Biochemist: A phenylalanine stands out on a loop of our target, diamine N-acetyltransferase, facing a 90-residue minibinder.

The target sequence is MKTNIVQIQPVTRDNWEQALQISLHEYQTHRVPSVIEGLAYAYIKPWDEAFDPYVLELGGQVFGFFYLSYTPESADNYWIGGFQLDRAFQGQGMGKRALGAVIDFIKKEHPLCRVISLTVERDNVTAQRLYTAMSFISENKFNFNDEIIYRLQVN

The starting binder is SEETEEEKEEKKLTKEELEERIEELKDKALERAKEKGIEIDKDDAEQVFDSYVENGSPSDQRSLHKRLGARGVLTKEEVRQLSRLRRLLR

Co-folded model of the target and the binder:
């Protein structure tokens, strides 16, 4: 079980350049904020929520990125954003493994969390299938940006 | 730092009073845009506010910042106040 486990680490001086090297397919680049944009939000904090960026690693190799936007110790204000995997690591169930690791990480780091949320563009069918497969439920709501809101109940 | 008197008073507000305060911020933003000659779609501004208050997703936060905060339609203090009021509603 050594290098086959997805690990999640905060973005640091030791891994941030690897995070910037995450490469998406061209058709995916408009669907998620870039890694550097996510890091800028984490640094500047232009809104008044906690905002923590993370990398996903296999065997010490960075292959993915996400951030968590949240209200500390709340029950239901935890948002996964910027979720992206390097194109070389997409497919073969890796999306489920990665998202599963993210969910487990959030539950461990935030024991009061009861609801994990995310948004997805209406026409991003691939991502919607992943979230449904991971038991996220669409609330048939759209935000201002015409994104579908999905929520996962955790306990 | 220490909680301000305004913040302490906000914690005592009823849900209805919190909603009124948020509506006042929305009205203030629209008035300020008009006074400054900032072209703003009233329906979009209202939708940005409403979506932020209801959901508060990262994309809603980006929209609030880009459309209202960065353009000076809401001040930084007002954005922080809106965030506090939203948290109290939930």

Structural biologist: That is the target's Phe144, which lies against binder helices 3 and 4. All structures here, and all verdicts on binding, are computed rather than measured. Each mutant is compared with the template, the best design so far.

Biochemist: Binder Asn55, in helix 3, rests on the target's Ile149. Would binding be better or worse after N55R?

Structural biologist: Far worse, by prediction. No convincing complex emerges, perhaps because the target's nearby Lys141 and Arg151 repel another positive charge.

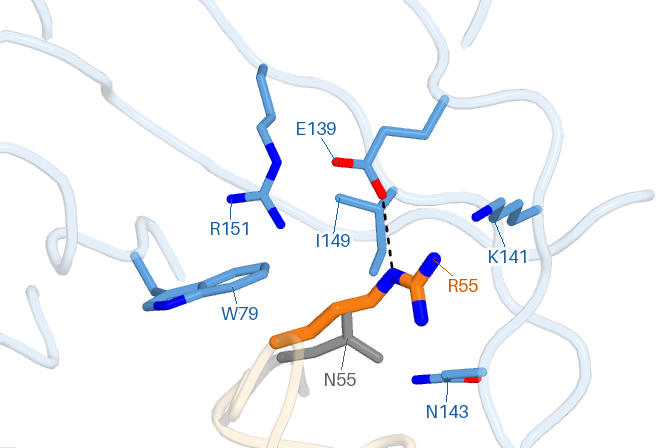
N55R near target Lys141, Ile149 and Arg151, with the old side chain gray, the new one orange and target residues blue. In every panel, a dashed line is a polar contact in that particular model; only those that persist from model to model count as bonds in the text.

Biochemist: Arg62, in helix 4, lies against target Tyr41 and Trp47 and hydrogen-bonds to Tyr67. Characterise the effect of R62Y.

Structural biologist: Neutral in the prediction, so the template stays. Tyrosine keeps only Tyr41, but new contacts from binder Arg80 and Arg90 may compensate.

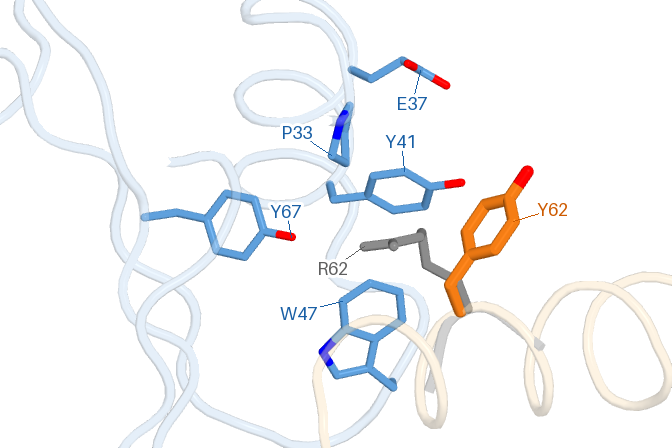
R62Y with target Tyr41, Trp47 and Tyr67.

Biochemist: Neighbouring Gln61 touches target Trp47 and hydrogen-bonds to it and Ser69. Is binding better after Q61E, or not?

Structural biologist: Not. It's predicted to be worse. Glutamate still touches Trp47, but those hydrogen bonds go, as do the binder's contacts with target Tyr67. A charge beside the target's Glu49 may be unwelcome.

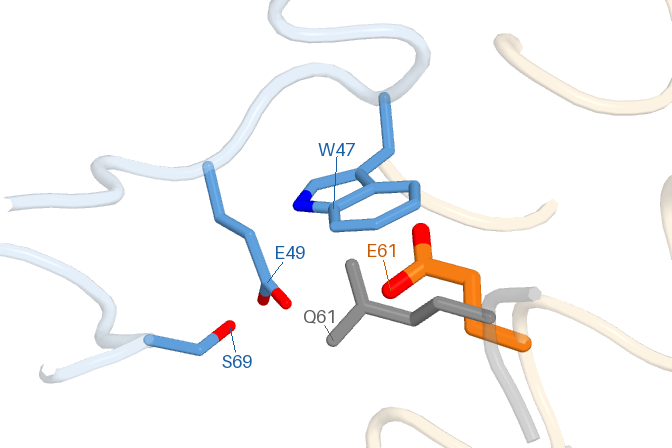
Q61E with target Trp47, Glu49 and Ser69.

Biochemist: Arg87, in helix 5, pairs with target Glu49, touches Thr71 and hydrogen-bonds to the Asp48 backbone. Better or worse after R87K?

Structural biologist: Neither, it should be similar, and we keep arginine. Lysine moves the salt bridge to Asp48, so either positive side chain seems to suit this acidic loop.

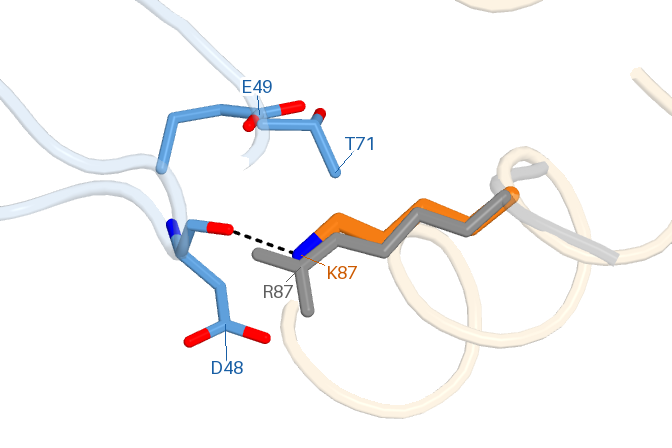
R87K with target Asp48, Glu49 and Thr71.

Biochemist: Back to Arg62, against the target's aromatic cluster. How would you characterise R62W?

Structural biologist: Unfavourable: predicted binding suffers. Tryptophan meets target Glu37 and Tyr41 but leaves Trp47 and Tyr67. Tyrosine gave those up too, so the extra bulk may be the difference.

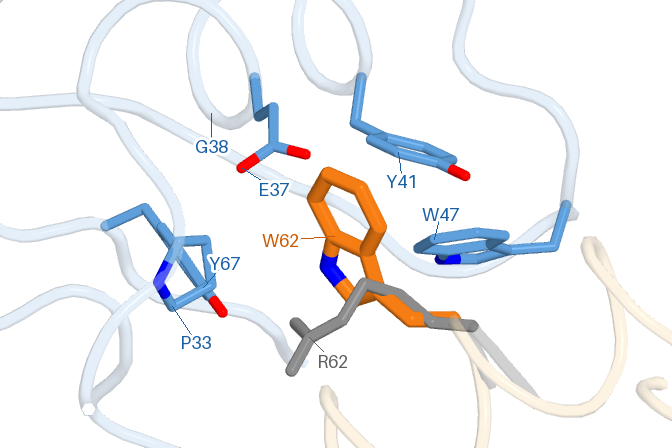
R62W with target Glu37, Tyr41, Trp47 and Tyr67.

Biochemist: His65, in helix 4, sits on target Pro46, while Lys76, in helix 5, has no lasting contact. Is binding better with H65Y and K76R together?

Structural biologist: Better, yes, as modelled, and this becomes the template. Tyr65 stays on Pro46, and Arg76 hydrogen-bonds to the target's Lys45 backbone. Binder Lys66 also pairs with Glu37, while Arg80 and Ser83 reach Asp48. We can't divide the credit between the substitutions.

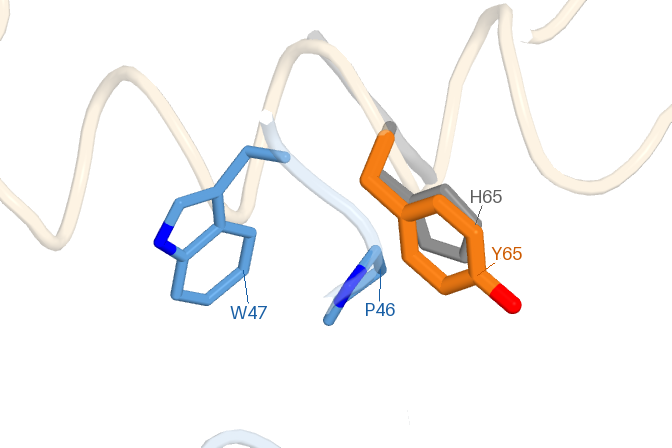
H65Y with target Pro46 and Trp47.

Biochemist: Val48, in helix 3, touches target Phe144. Would V48M bind better or worse?

Structural biologist: Better, the prediction says, so we carry it forward. Flexible methionine may fit the ring more closely. The gain comes despite lost contacts, including binder Gln61's bond to Ser69 and Lys66's to Glu37.

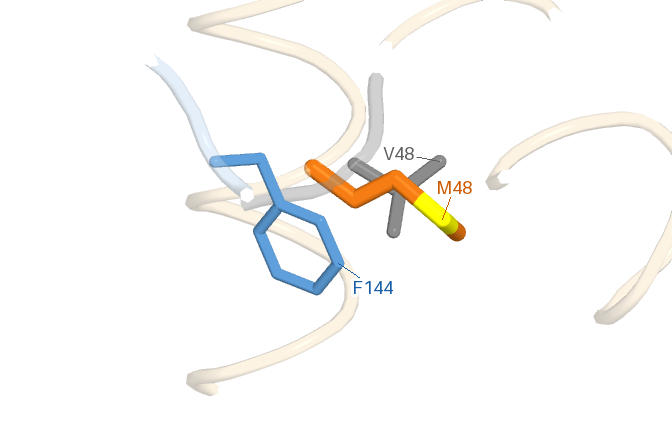
V48M with target Phe144.

Biochemist: Ser83, in helix 5, now touches target Asp48 and hydrogen-bonds to its backbone. What is the effect of S83Y?

Structural biologist: Unfavourable, with weaker binding expected. Tyrosine touches target Trp47 and Asp48 but loses the hydrogen bond. Binder Arg80 gains a salt bridge while Arg87 loses its own, which suggests crowding.

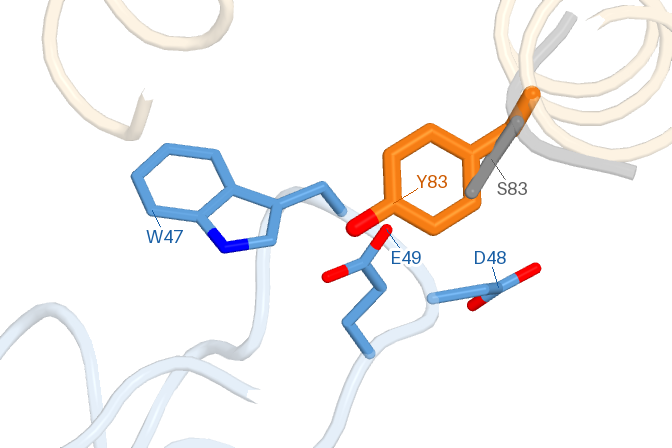
S83Y with target Trp47, Asp48 and Glu49.

Biochemist: Asn55 again, on target Ile149. Is binding better after N55F, or not?

Structural biologist: Predicted better, yes, and it joins the template. The ring spreads across target Trp79, Lys141, Asn143 and Ile149, probably burying surface that asparagine left open without bringing arginine's charge.

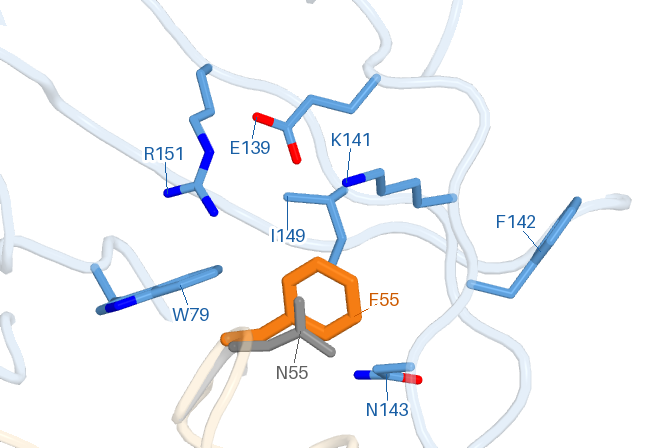
N55F with target Trp79, Lys141, Asn143 and Ile149.

Biochemist: Ser57, in the loop before helix 4, touches target Trp79 and hydrogen-bonds to Asn143. Better or worse after S57M?

Structural biologist: Much worse, apparently: the prediction finds no reliable pose. Methionine lacks the hydroxyl and is probably too long for this space.

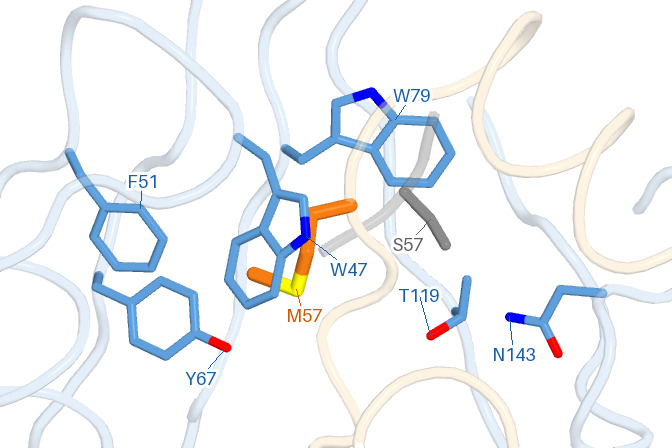
S57M with target Tyr67, Trp79 and Asn143.

Biochemist: Gly56, in the same loop, only grazes target Trp79. Characterise G56V.

Structural biologist: Strongly unfavourable in the model, with no dependable docking. The turn may need backbone angles that glycine adopts easily and branched valine does not.

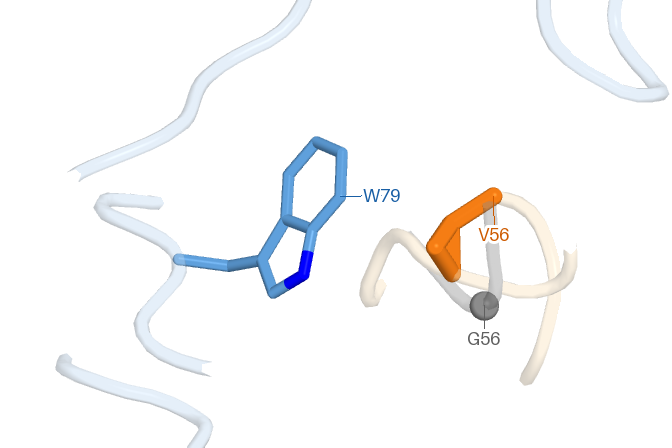
G56V with target Trp79.

Biochemist: Our Met48 lies on target Phe144. Does M48F improve binding?

Structural biologist: No, it's computed to be worse. The new ring still meets Phe144, but binder Ser63 no longer does. A rigid ring may fit less comfortably than methionine.

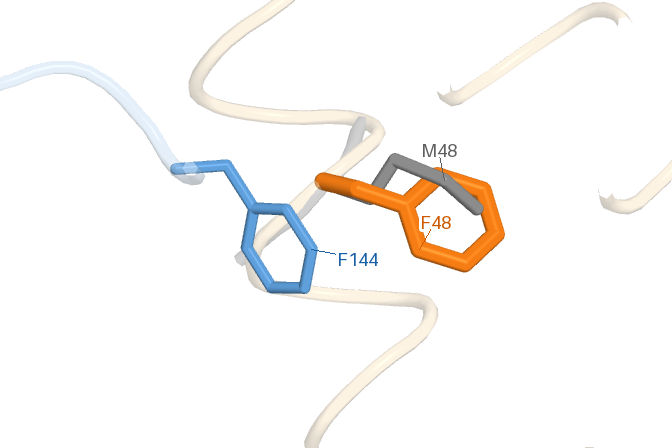
M48F with target Phe144.

Biochemist: Arg62 still contacts target Tyr41, Trp47 and Tyr67. Would R62P bind better or worse?

Structural biologist: Far worse, we'd expect, and no credible complex forms. Proline lacks the reach and a backbone NH, so it probably distorts helix 4.

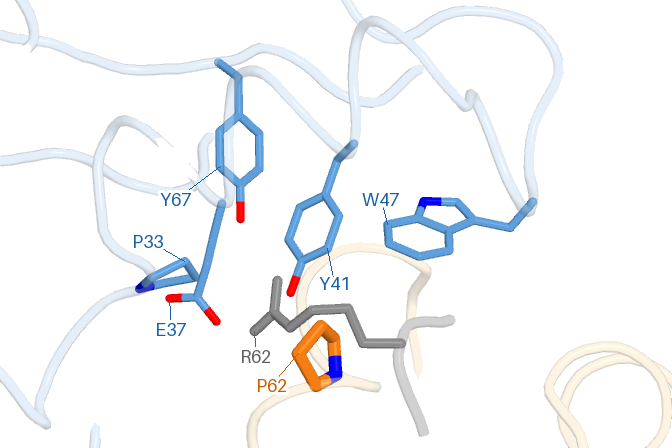
R62P with target Tyr41, Trp47 and Tyr67.

Biochemist: Arg67, further along helix 4, flanks target Phe144. What effect does R67W have?

Structural biologist: An unfavourable one: modelled binding suffers. Tryptophan finds no steady partner, and binder Arg80 leaves Asp48. Arginine's flexible chain seems better able to lie along the Phe144 ring.

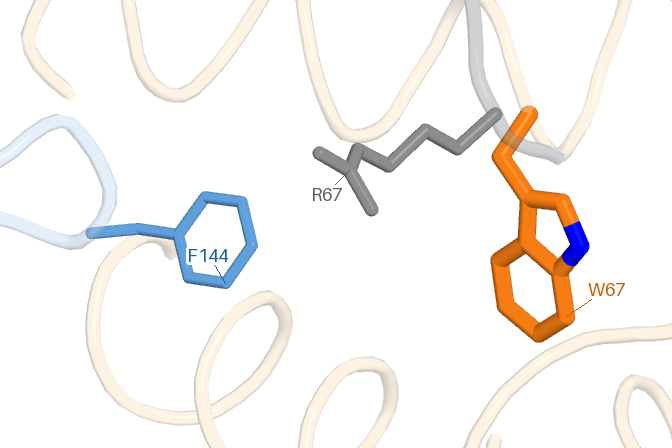
R67W with target Phe144.

Biochemist: In this template, Arg87 pairs with both target Asp48 and Glu49 and bonds to the Asp48 backbone. Is R87K better here?

Structural biologist: Not better; essentially unchanged by prediction, so arginine stays. Lysine keeps those interactions, again suggesting that charge matters more than shape.

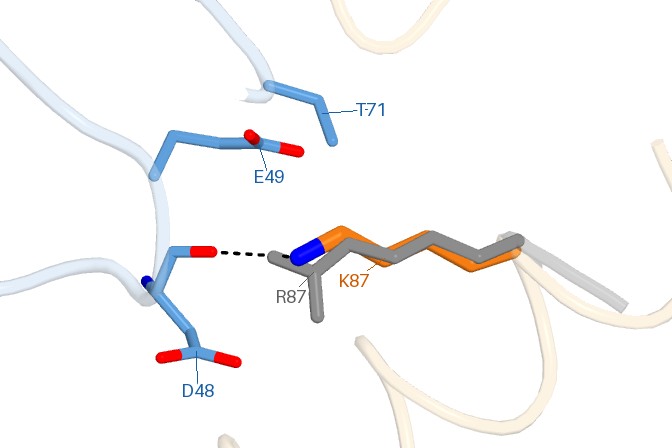
R87K with target Asp48, Glu49 and Thr71.

Biochemist: Ser51, in helix 3, touches target Asn143 and Phe144 and hydrogen-bonds to the latter's backbone. Better or worse after S51Q?

Structural biologist: Much worse, according to the model. Glutamine touches both residues but loses the hydrogen bond, and binder Ser59 loses one to Asn145. The longer side chain may push the target loop away.

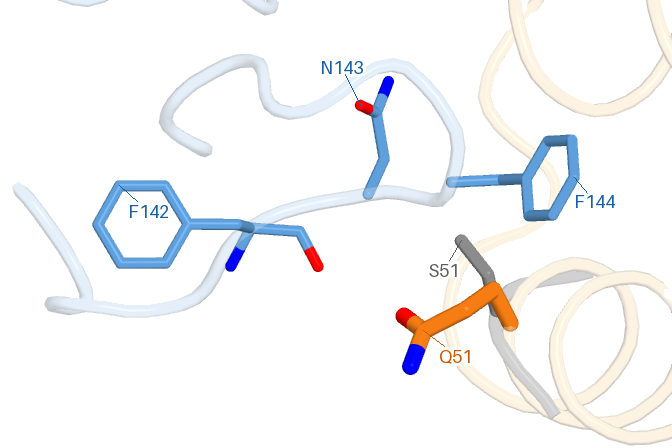
S51Q with target Phe142, Asn143 and Phe144.

Biochemist: Ser59, early in helix 4, hydrogen-bonds to target Asn143, Asn145 and Glu147, with its backbone also engaging Asn145. Characterise S59P.

Structural biologist: Very unfavourable: predicted binding falls sharply, with no trustworthy pose. Proline removes both the hydroxyl and the backbone NH, which likely dismantles that network.

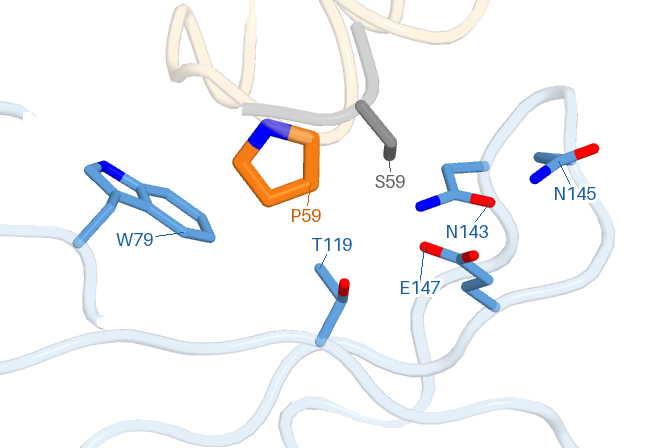
S59P with target Asn143, Asn145 and Glu147.

Biochemist: Take that same serine along with Arg86, in helix 5, which just brushes target Glu49 and Asn77. Is binding better after S59N plus R86H?

Structural biologist: No, it's predicted to be far worse, with no convincing arrangement. I suspect asparagine is too large for the serine's network, but neither substitution appears alone, so R86H may contribute.

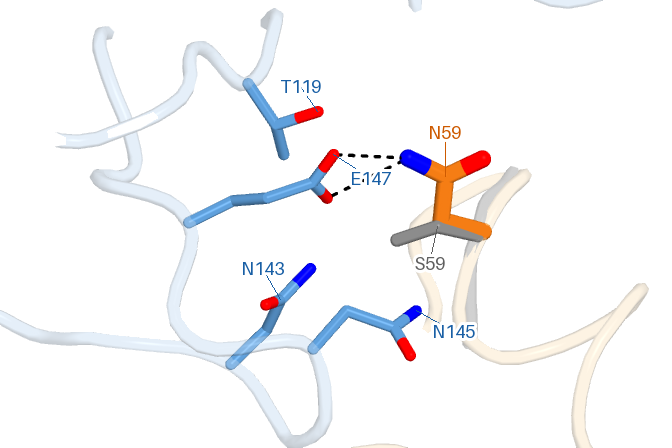
S59N with target Thr119, Asn143, Asn145 and Glu147.

Biochemist: Which design is best overall?

Structural biologist: The template carrying V48M, N55F, H65Y and K76R. It is predicted to bind far better than the start, with a confidently modelled interface, although Arg76's contact does not persist there.

Its sequence is SEETEEEKEEKKLTKEELEERIEELKDKALERAKEKGIEIDKDDAEQMFDSYVEFGSPSDQRSLYKRLGARGVLTREEVRQLSRLRRLLR

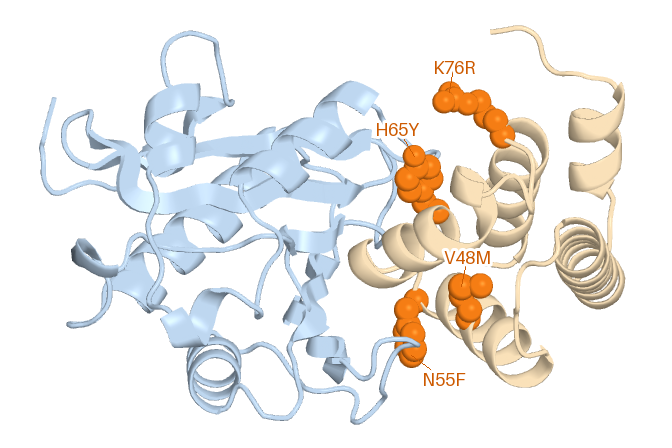
The whole final complex, with the target pale blue, the binder pale orange and side chains that differ from the start as orange spheres.

Biochemist: So what does this target want from a binder?

Structural biologist: The predictions favour a close fit around the target loop from Asn143 to Asn145. Binder Ser51, Ser57 and Ser59 supply small hydrogen-bonding side chains there, and Gly56 appears to permit the turn. Target Phe144 prefers flexible neighbours, methionine at binder position 48 and arginine at 67. The surface by Trp79 and Ile149 welcomes an uncharged aromatic ring at 55.

Near target Tyr41 and Trp47, they favour glutamine at binder position 61 and arginine or tyrosine at 62. Tyr65 and Arg76 are supported only as a pair. The acidic Asp48 and Glu49 accept arginine or lysine at 87.

Avoid enlarging the serines or Gly56, proline at 59 or 62, positive charge at 55 and negative charge at 61. Aromatic bulk is no general remedy either: the predictions disfavour phenylalanine at 48, tryptophan at 62 or 67, and tyrosine at 83.